# Nanobody designs against a Theileria prefoldin subunit

The target was a prefoldin subunit from Theileria, possibly a single domain of the protein. All structures and binding effects described here were computed, and none was measured.

Target sequence: MTSVDAMKATMKRLEKERVTLLGQMEDVSQDSSEHRLVLKNLSKLPSDRKCYRIIGGVAVERTVEEVMPSLASHADMLDQLREKLKGHLDTLNTEINKLGESLQNTIKQQQSSN

Starting nanobody: EVQLQASGGGFVQPGGSLRLSCAASGYISSRLLIGWFRQAPGKEREFVSAIFWSGPPVTYYADSVKGRFTISRDNSKNTVYLQMNSLRAEDTATYYCAPASGYVRVSLGGEPDYWGQGTQVTVSS

Predicted starting complex, target first:
Amino acid sequence: MTSVDAMKATMKRLEKERVTLLGQMEDVSQDSSEHRLVLKNLSKLPSDRKCYRIIGGVAVERTVEEVMPSLASHADMLDQLREKLKGHLDTLNTEINKLGESLQNTIKQQQSSN
Amino acid sequence: EVQLQASGGGFVQPGGSLRLSCAASGYISSRLLIGWFRQAPGKEREFVSAIFWSGPPVTYYADSVKGRFTISRDNSKNTVYLQMNSLRAEDTATYYCAPASGYVRVSLGGEPDYWGQGTQVTVSS
Repeated sequence: MTSVDAMKATMKRLEKERVTLLGQMEDVSQDSSEHRLVLKNLSKLPSDRKCYRIIGGVAVERTVEEVMPSLASHADMLDQLREKLKGHLDTLNTEINKLGESLQNTIKQQQSSN
Repeated sequence: EVQLQASGGGFVQPGGSLRLSCAASGYISSRLLIGWFRQAPGKEREFVSAIFWSGPPVTYYADSVKGRFTISRDNSKNTVYLQMNSLRAEDTATYYCAPASGYVRVSLGGEPDYWGQGTQVTVSS
């Protein structure tokens, strides 16, 4: 495998990783936004407003104030994951740009020598 | 569709350790975020830890377990693990593993909240 072929293979791998990261970020962003919308709507209701969950075939009564902390905690988790993914994406974009420059320079140097 | 099954619970004394397993089967998306959740009697289900199935091993830990619990994955065995060390009485709960993305489960009209069978962890002297 030539140096150019090795760099091309690495570039293809990094670009696939970027697609995965972008999809993961989109998913957690959308999910966080959905949680925050539900929280906003619940915050408009009386704190003792009843909500129902079914556990093992029995409806279990909850209130708005009982469910909101867990939803907020989940949204915070999604936001923290998004920030970590953004950091990985930034590093990956830098690596892709550096490799792209090295690859182009190596191709130009080989063409000039031949 | 992915199917997730938690196992490995048991009785341990405070300060003890336990490792939970989350076996994955069916279609496993490259974008899957797997979460560990726990629910103690009379409390709402809380998020414990999460890991992406593919890509960089980006993880999350709730503050109450940070430094004591470690989430990991072994894709060759289609399994995610939760290593629980320095266990405390307040860690007593039923533990569940489930997809942690795309799940908004608030209904003013009552929607079933089934996460499959969890695995019981009891920390008691």

Numbering runs sequentially along each chain, without an antibody scheme.

The starting nanobody lay across two target helices. In CDR1, R31 formed a salt bridge with target D27. CDR2 reached target Q24, L85 and H88, while framework residues F37, F47 and Y60 covered the helix from target H74 to L81. CDR3 ran past target D31, H35, V38 and L71. Each design was built on the baseline, the best design up to that point, and compared with it.

## CDR1 and the helix faces

The first design changed R to I at position 31 and L to F at position 33. R31 had touched target G23 and Q24 and paired with D27, and L33 had rested on target L81. The modelled interaction became much weaker, with no reliable binding pose. Isoleucine cannot form the salt bridge and phenylalanine may crowd the helix, so either could have been responsible.

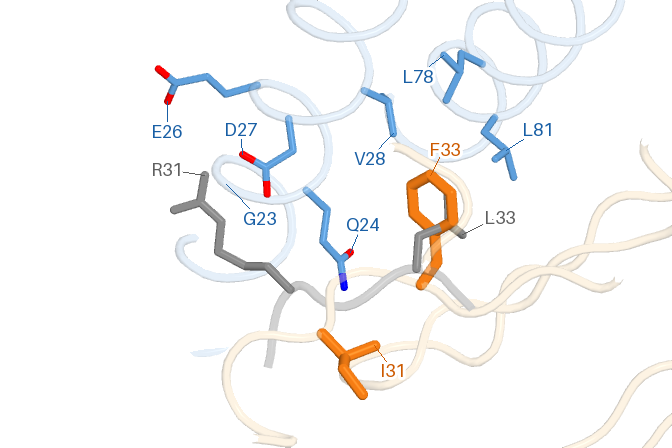
R to I at 31 and L to F at 33, laid onto the earlier pose near target D27 and L81, with old side chains gray, new ones orange and target residues blue. Here and below, any dashes link polar atoms that lie close in one sampled model; the text goes by what most predictions agree on, which may be fewer bonds.

## CDR2 and CDR3 across the helices

The next design changed F to I at position 52, S to R at 101, Y to F at 103 and V to Y at 104. F52 had contacted target Q24, V28 and L85, and V104 target H35, while S101 and Y103 only grazed the area around target D31. This weakened the modelled interaction. I52 lost target V28, R101 hydrogen-bonded to the target D27 backbone, F103 met target H74, and Y104 reached target R53. These contacts did not single out a cause.

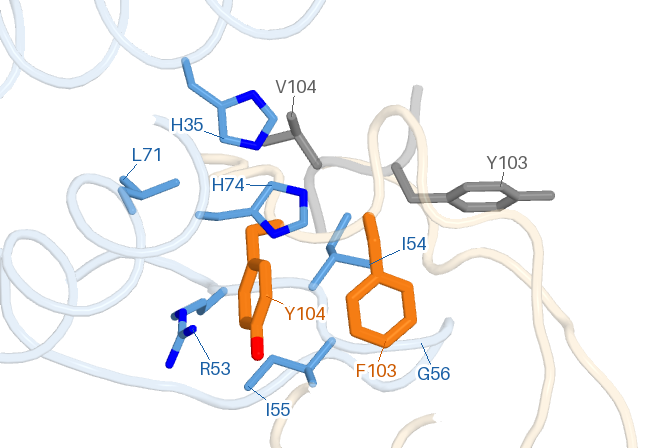
V to Y at 104 and Y to F at 103 near target H35, R53 and H74, with the old binder laid onto the new pose.

Another design changed P to V at position 57, which had no steady contact, and V to F at 104, beside target H35. The modelled interaction grew stronger, and both changes entered the baseline. F104 lay against target R53, L71 and H74, whereas V57 only brushed target H88. The ring probably covered more surface, though removing a proline could also have helped the CDR2 loop.

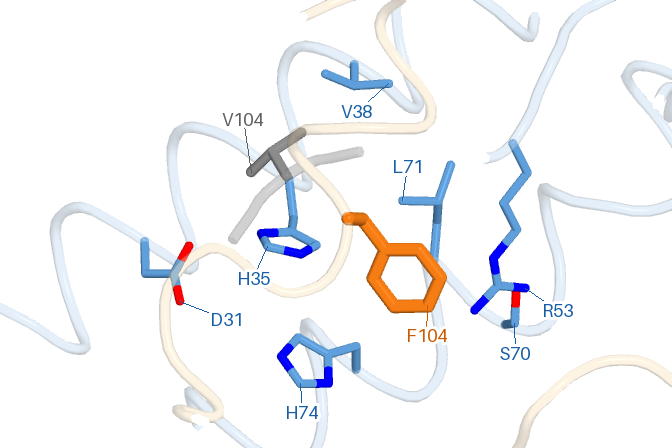
V to F at 104 among target H35, R53, L71 and H74.

Then came L to A at position 33, S to L at 54, V to A at 58 and D to E at 113. L33 had contacted target L81, the S54 backbone had bonded to target Q24, V58 had sat against target K84, L85 and H88, and D113 had skimmed target I54. The result was a far weaker modelled interaction and a shifted pose. L54 kept the backbone bond, but A33 and E113 had no steady contact and A58 very little. Shortening two hydrophobic side chains plausibly left the helix poorly covered.

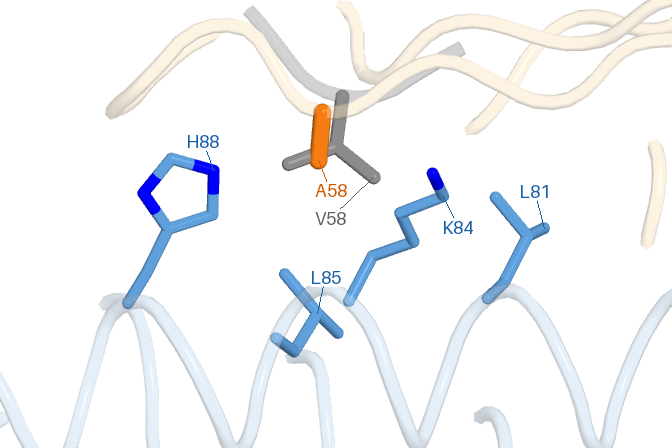
V to A at 58 beside target K84, L85 and H88.

The following design changed R to A at position 31, F to L at 52, S to N at 54 and S to F at 101. R31 had paired with target D27, F52 had spanned target Q24, V28, L81 and L85, S54 had bonded to target Q24, and S101 had grazed target D31. The modelled interaction weakened sharply, and no dependable pose emerged. Losing the positive charge at 31 was again a suspect, though not isolated.

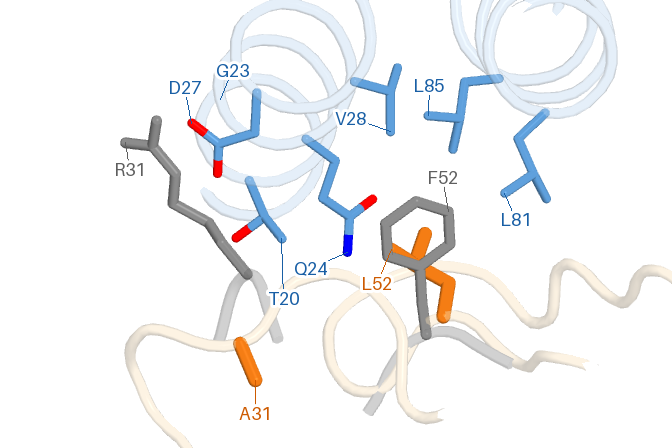
R to A at 31 and F to L at 52, laid onto the earlier pose near target Q24, D27 and L85.

L to F at position 33 was next combined with S to I at 107. L33 had leaned on target L81, and S107 had lightly touched target Y52 and R53. Here the modelled interaction was much weaker, with no convincing pose. Both designs containing F33 had lost their pose, suggesting limited room there, although each carried a second change.

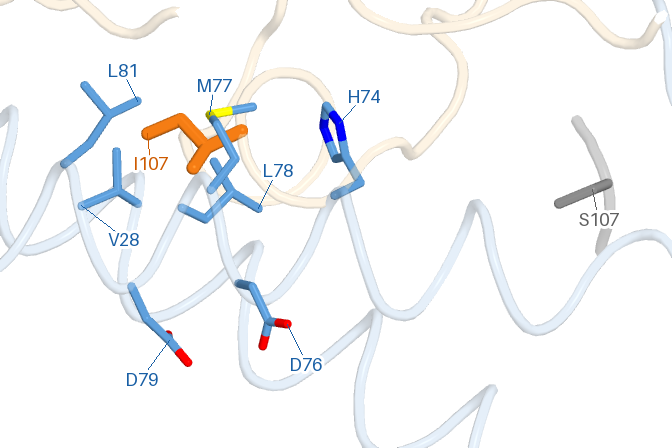
S to I at 107, laid onto the earlier pose, with target H74, M77 and L78 drawn.

## The surface around target Q24 and D27

A single change, F to S at position 52, replaced the ring that contacted target Q24, V28, L81 and L85. It strengthened the modelled interaction and was carried forward. S52 hardly reached Q24, but binder L33 now met that residue, F37 met target H74, and P56 traded target H88 for E17. Despite a few lost contacts, the smaller residue may have let its neighbours settle better. The similarly bulky isoleucine and leucine had appeared only in weaker, combined designs.

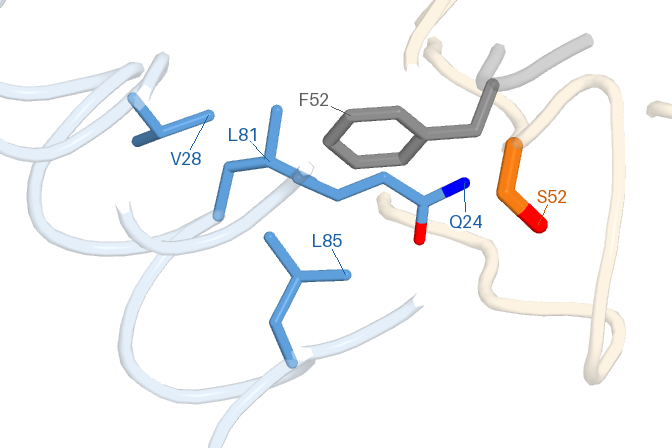
F to S at 52 near target Q24, V28, L81 and L85.

The next change was R to K at position 31, where arginine bonded to the target G23 backbone and formed salt bridges with E26 and D27. The modelled interaction stayed about the same, and the baseline kept arginine. Lysine retained the D27 bridge and touched G23, suggesting that positive charge mattered more than arginine's particular shape.

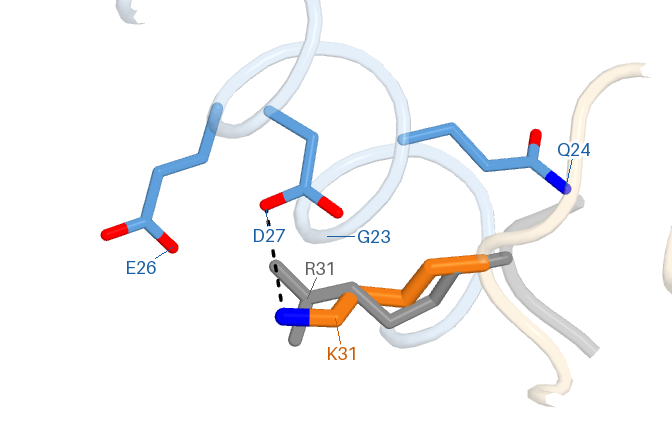
R to K at 31 beside target G23, E26 and D27.

## CDR3 and CDR2 along target Q24 to V38

One design changed S to R at position 101 and G to N at 109. S101 had hydrogen-bonded to target D31 and the D27 backbone, and G109 had no steady contact. The modelled interaction was essentially unchanged, so neither was kept. R101 formed a salt bridge with D31, and N109 brushed target Y52. The bridge may merely have replaced the serine's bonds.

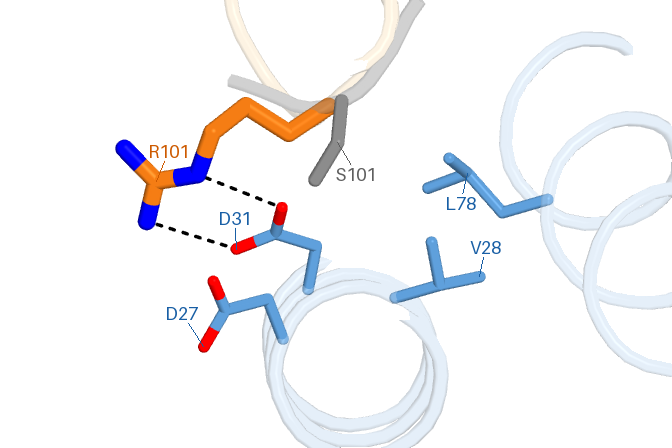
S to R at 101 near target D27, V28 and D31.

The next design changed S to K at position 30, S to R at 54, Y to G at 103 and F to L at 104. Both serines had bonded to target Q24 through their backbones. Y103 had no steady contact, and F104 by now only skimmed target D31, E34 and H35. A stronger modelled interaction made this the new baseline.

The pose shifted, with K30 and R54 keeping the Q24 bonds. The G103 backbone bonded to target D31, and L104 settled against target E34, H35 and V38. Binder S107 also gained a bond to H35, V106 reached target H74, and L33 reached target L85. Removing two rings probably let CDR3 fit more closely, though the four changes were not separated.

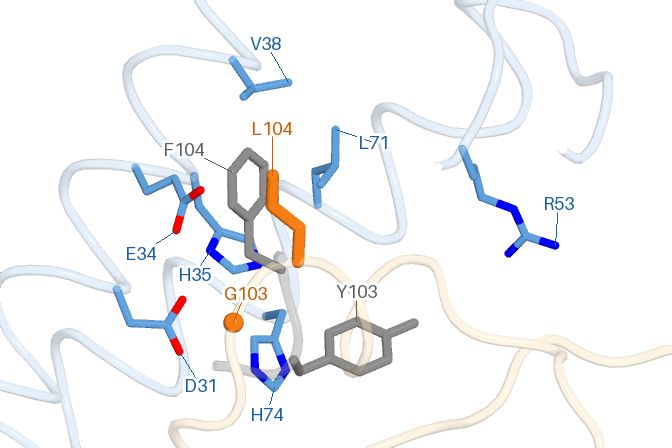
F to L at 104 and Y to G at 103 near target D31, E34, H35 and V38.

S to R at position 101 was then paired with G to Y at 103. S101 had rested on target V28, and the G103 backbone had bonded to target D31. The modelled interaction weakened. R101 lay against D31, while Y103 met target H74 and binder V106 lost that contact. The larger side chains may have unsettled the loop.

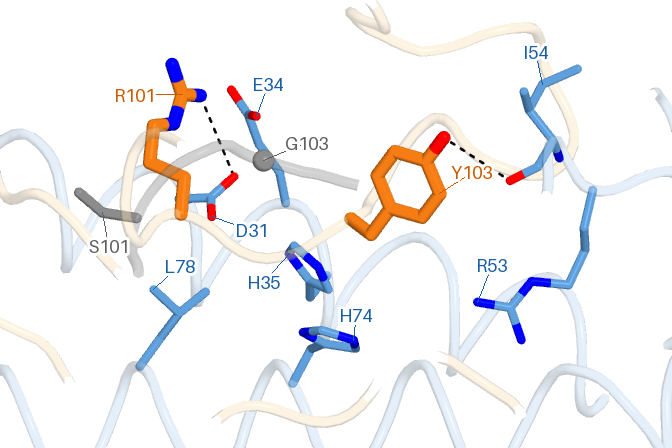
S to R at 101 and G to Y at 103 near target D31, H35 and H74.

Another design changed G to E at position 103, the backbone partner of target D31, and G to V at 109, which grazed target R53. Its modelled interaction was far weaker, with no trustworthy pose. Glutamate may have been repelled by target D31 and E34, and losing either glycine could have strained the loop.

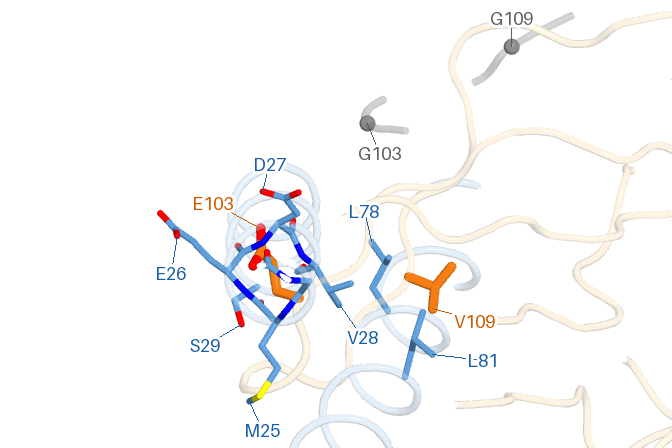
G to E at 103 and G to V at 109, laid onto the earlier pose, with target E26, D27 and V28 drawn.

S to R at position 101 was also tried alone, replacing the serine against target V28. The modelled interaction came out weaker, although R101 formed a salt bridge with target D31 and a backbone bond to H35. Arginine here never improved a design, perhaps because its bulk offset the charge pairing, especially in this baseline's pose.

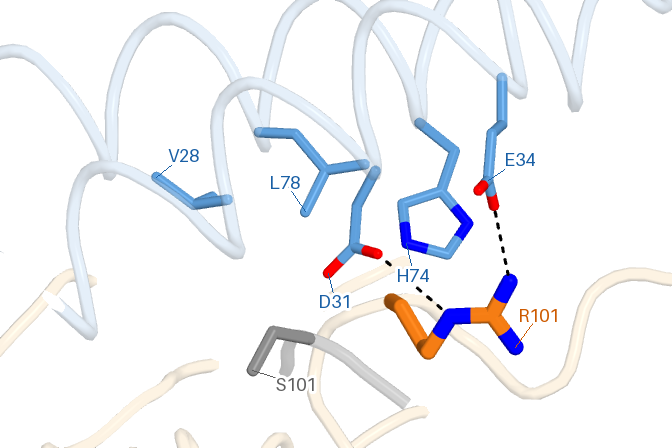
S to R at 101 near target V28, D31 and E34.

## CDR3 near target R53, L71 and H74

The next design changed L to T at position 104, V to A at 106, L to A at 108 and E to R at 111. L104 had covered target E34, H35 and V38, and V106 target H74. L108 had contacted target L71 and bonded through its backbone to target R53, while E111 had brushed target I55 and G56. This gave a weaker modelled interaction. The pose moved and none of the new residues held a steady contact, probably because so much hydrophobic surface was removed.

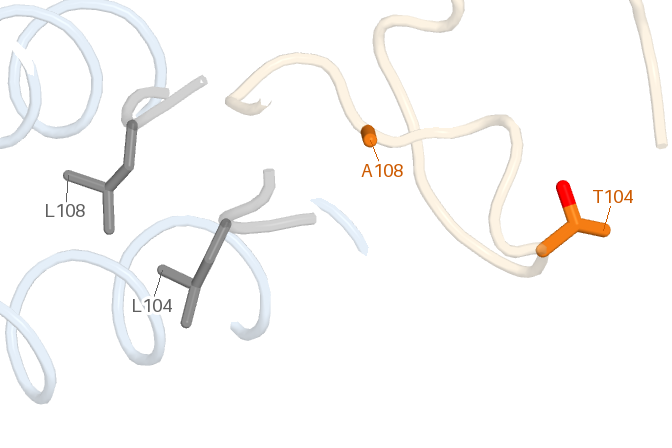
L to T at 104 and L to A at 108, with the old binder laid onto the new pose.

G to F at position 103 replaced only the glycine whose backbone bonded to target D31. The modelled interaction got weaker. The D31 bond passed to binder G102, and F103 took up target H74, which binder V106 and S107 both lost. S107 also lost its bond to target H35. Like tyrosine, the ring seemed to compete with the rest of the loop.

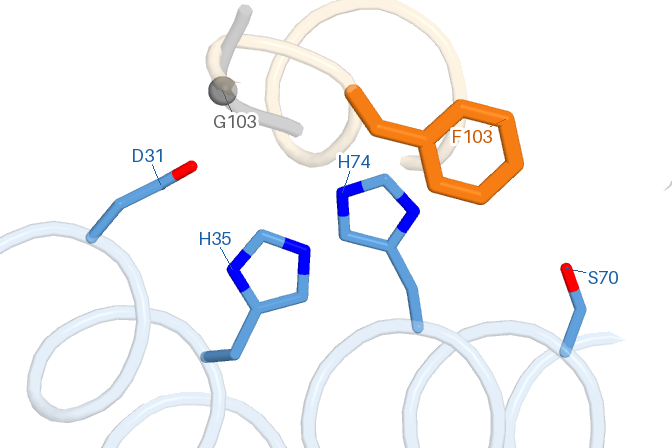
G to F at 103 near target D31, H35 and H74.

Next came L to Q at position 104 and L to D at 108, replacing the leucines against target E34, H35 and V38 and against target L71. The modelled interaction weakened greatly. In a shifted pose, Q104 hydrogen-bonded to target R53 and D108 had no steady partner. Polar groups probably could not replace the leucines' hydrophobic packing.

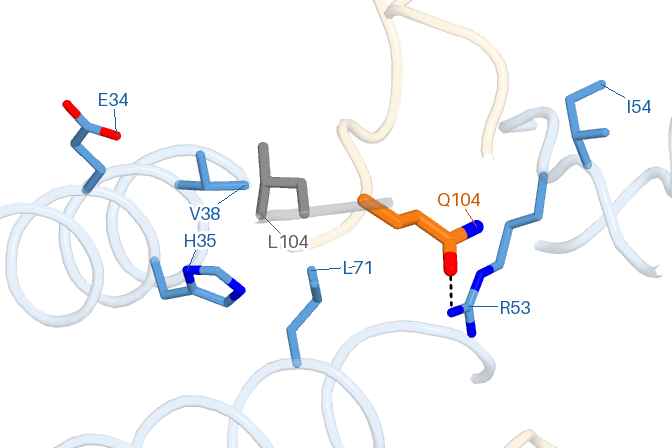
L to Q at 104 near target H35, V38 and R53.

## CDR2 near target Q24 and H88

A further design changed R to L at position 54, whose backbone bonded to target Q24, and V to L at 57, which grazed target H88. The modelled interaction became much weaker. L57 still only brushed H88, but binder L54 and K30 both lost their Q24 bonds, and L33 lost target L85. Leucine at 54 may suit this polar surface poorly, though it was never tested alone and had kept the bond in an earlier design.

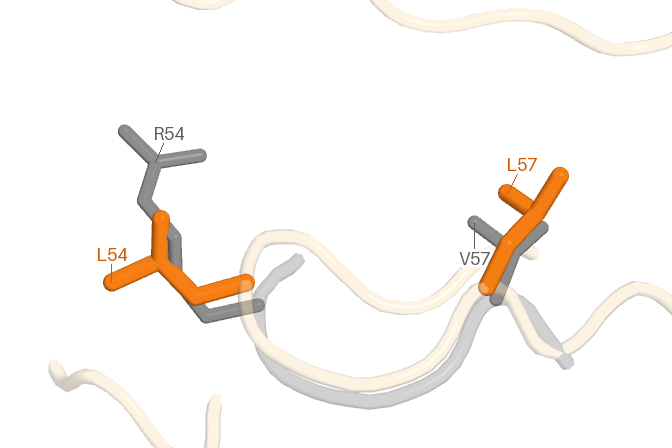
Close-up of R to L at 54 and V to L at 57.

## What the target wants

The best design carried K30, S52, R54, V57, G103 and L104. Its modelled interaction was much stronger than the starting design's, and its interface was predicted with confidence.

Final nanobody: EVQLQASGGGFVQPGGSLRLSCAASGYISKRLLIGWFRQAPGKEREFVSAISWRGPVVTYYADSVKGRFTISRDNSKNTVYLQMNSLRAEDTATYYCAPASGGLRVSLGGEPDYWGQGTQVTVSS

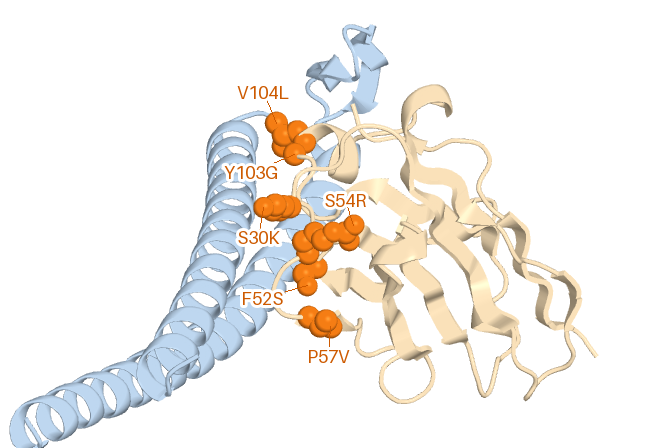
The final complex, with the target pale blue, the binder pale orange and side chains that differ from the start as orange spheres.

The predictions favor a positive charge at binder position 31, facing target E26 and D27, and backbone bonds from positions 30 and 54 to target Q24. They favor aliphatic side chains at 33 and 58 against target L85, and at 104, 106 and 108 against target H35, V38, H74 and L71, although this evidence came from combined changes. Binder F37, F47 and Y60 covered target H74, M77 and Q80 but were never varied.

Small residues were preferred at 52, 101 and 103, where single changes supported serine, serine and glycine. The predictions argue against arginine at 101, rings at 103 and, less directly, phenylalanine at 33, leucine at 54, glutamate at 103 and short or polar replacements for the CDR3 leucines.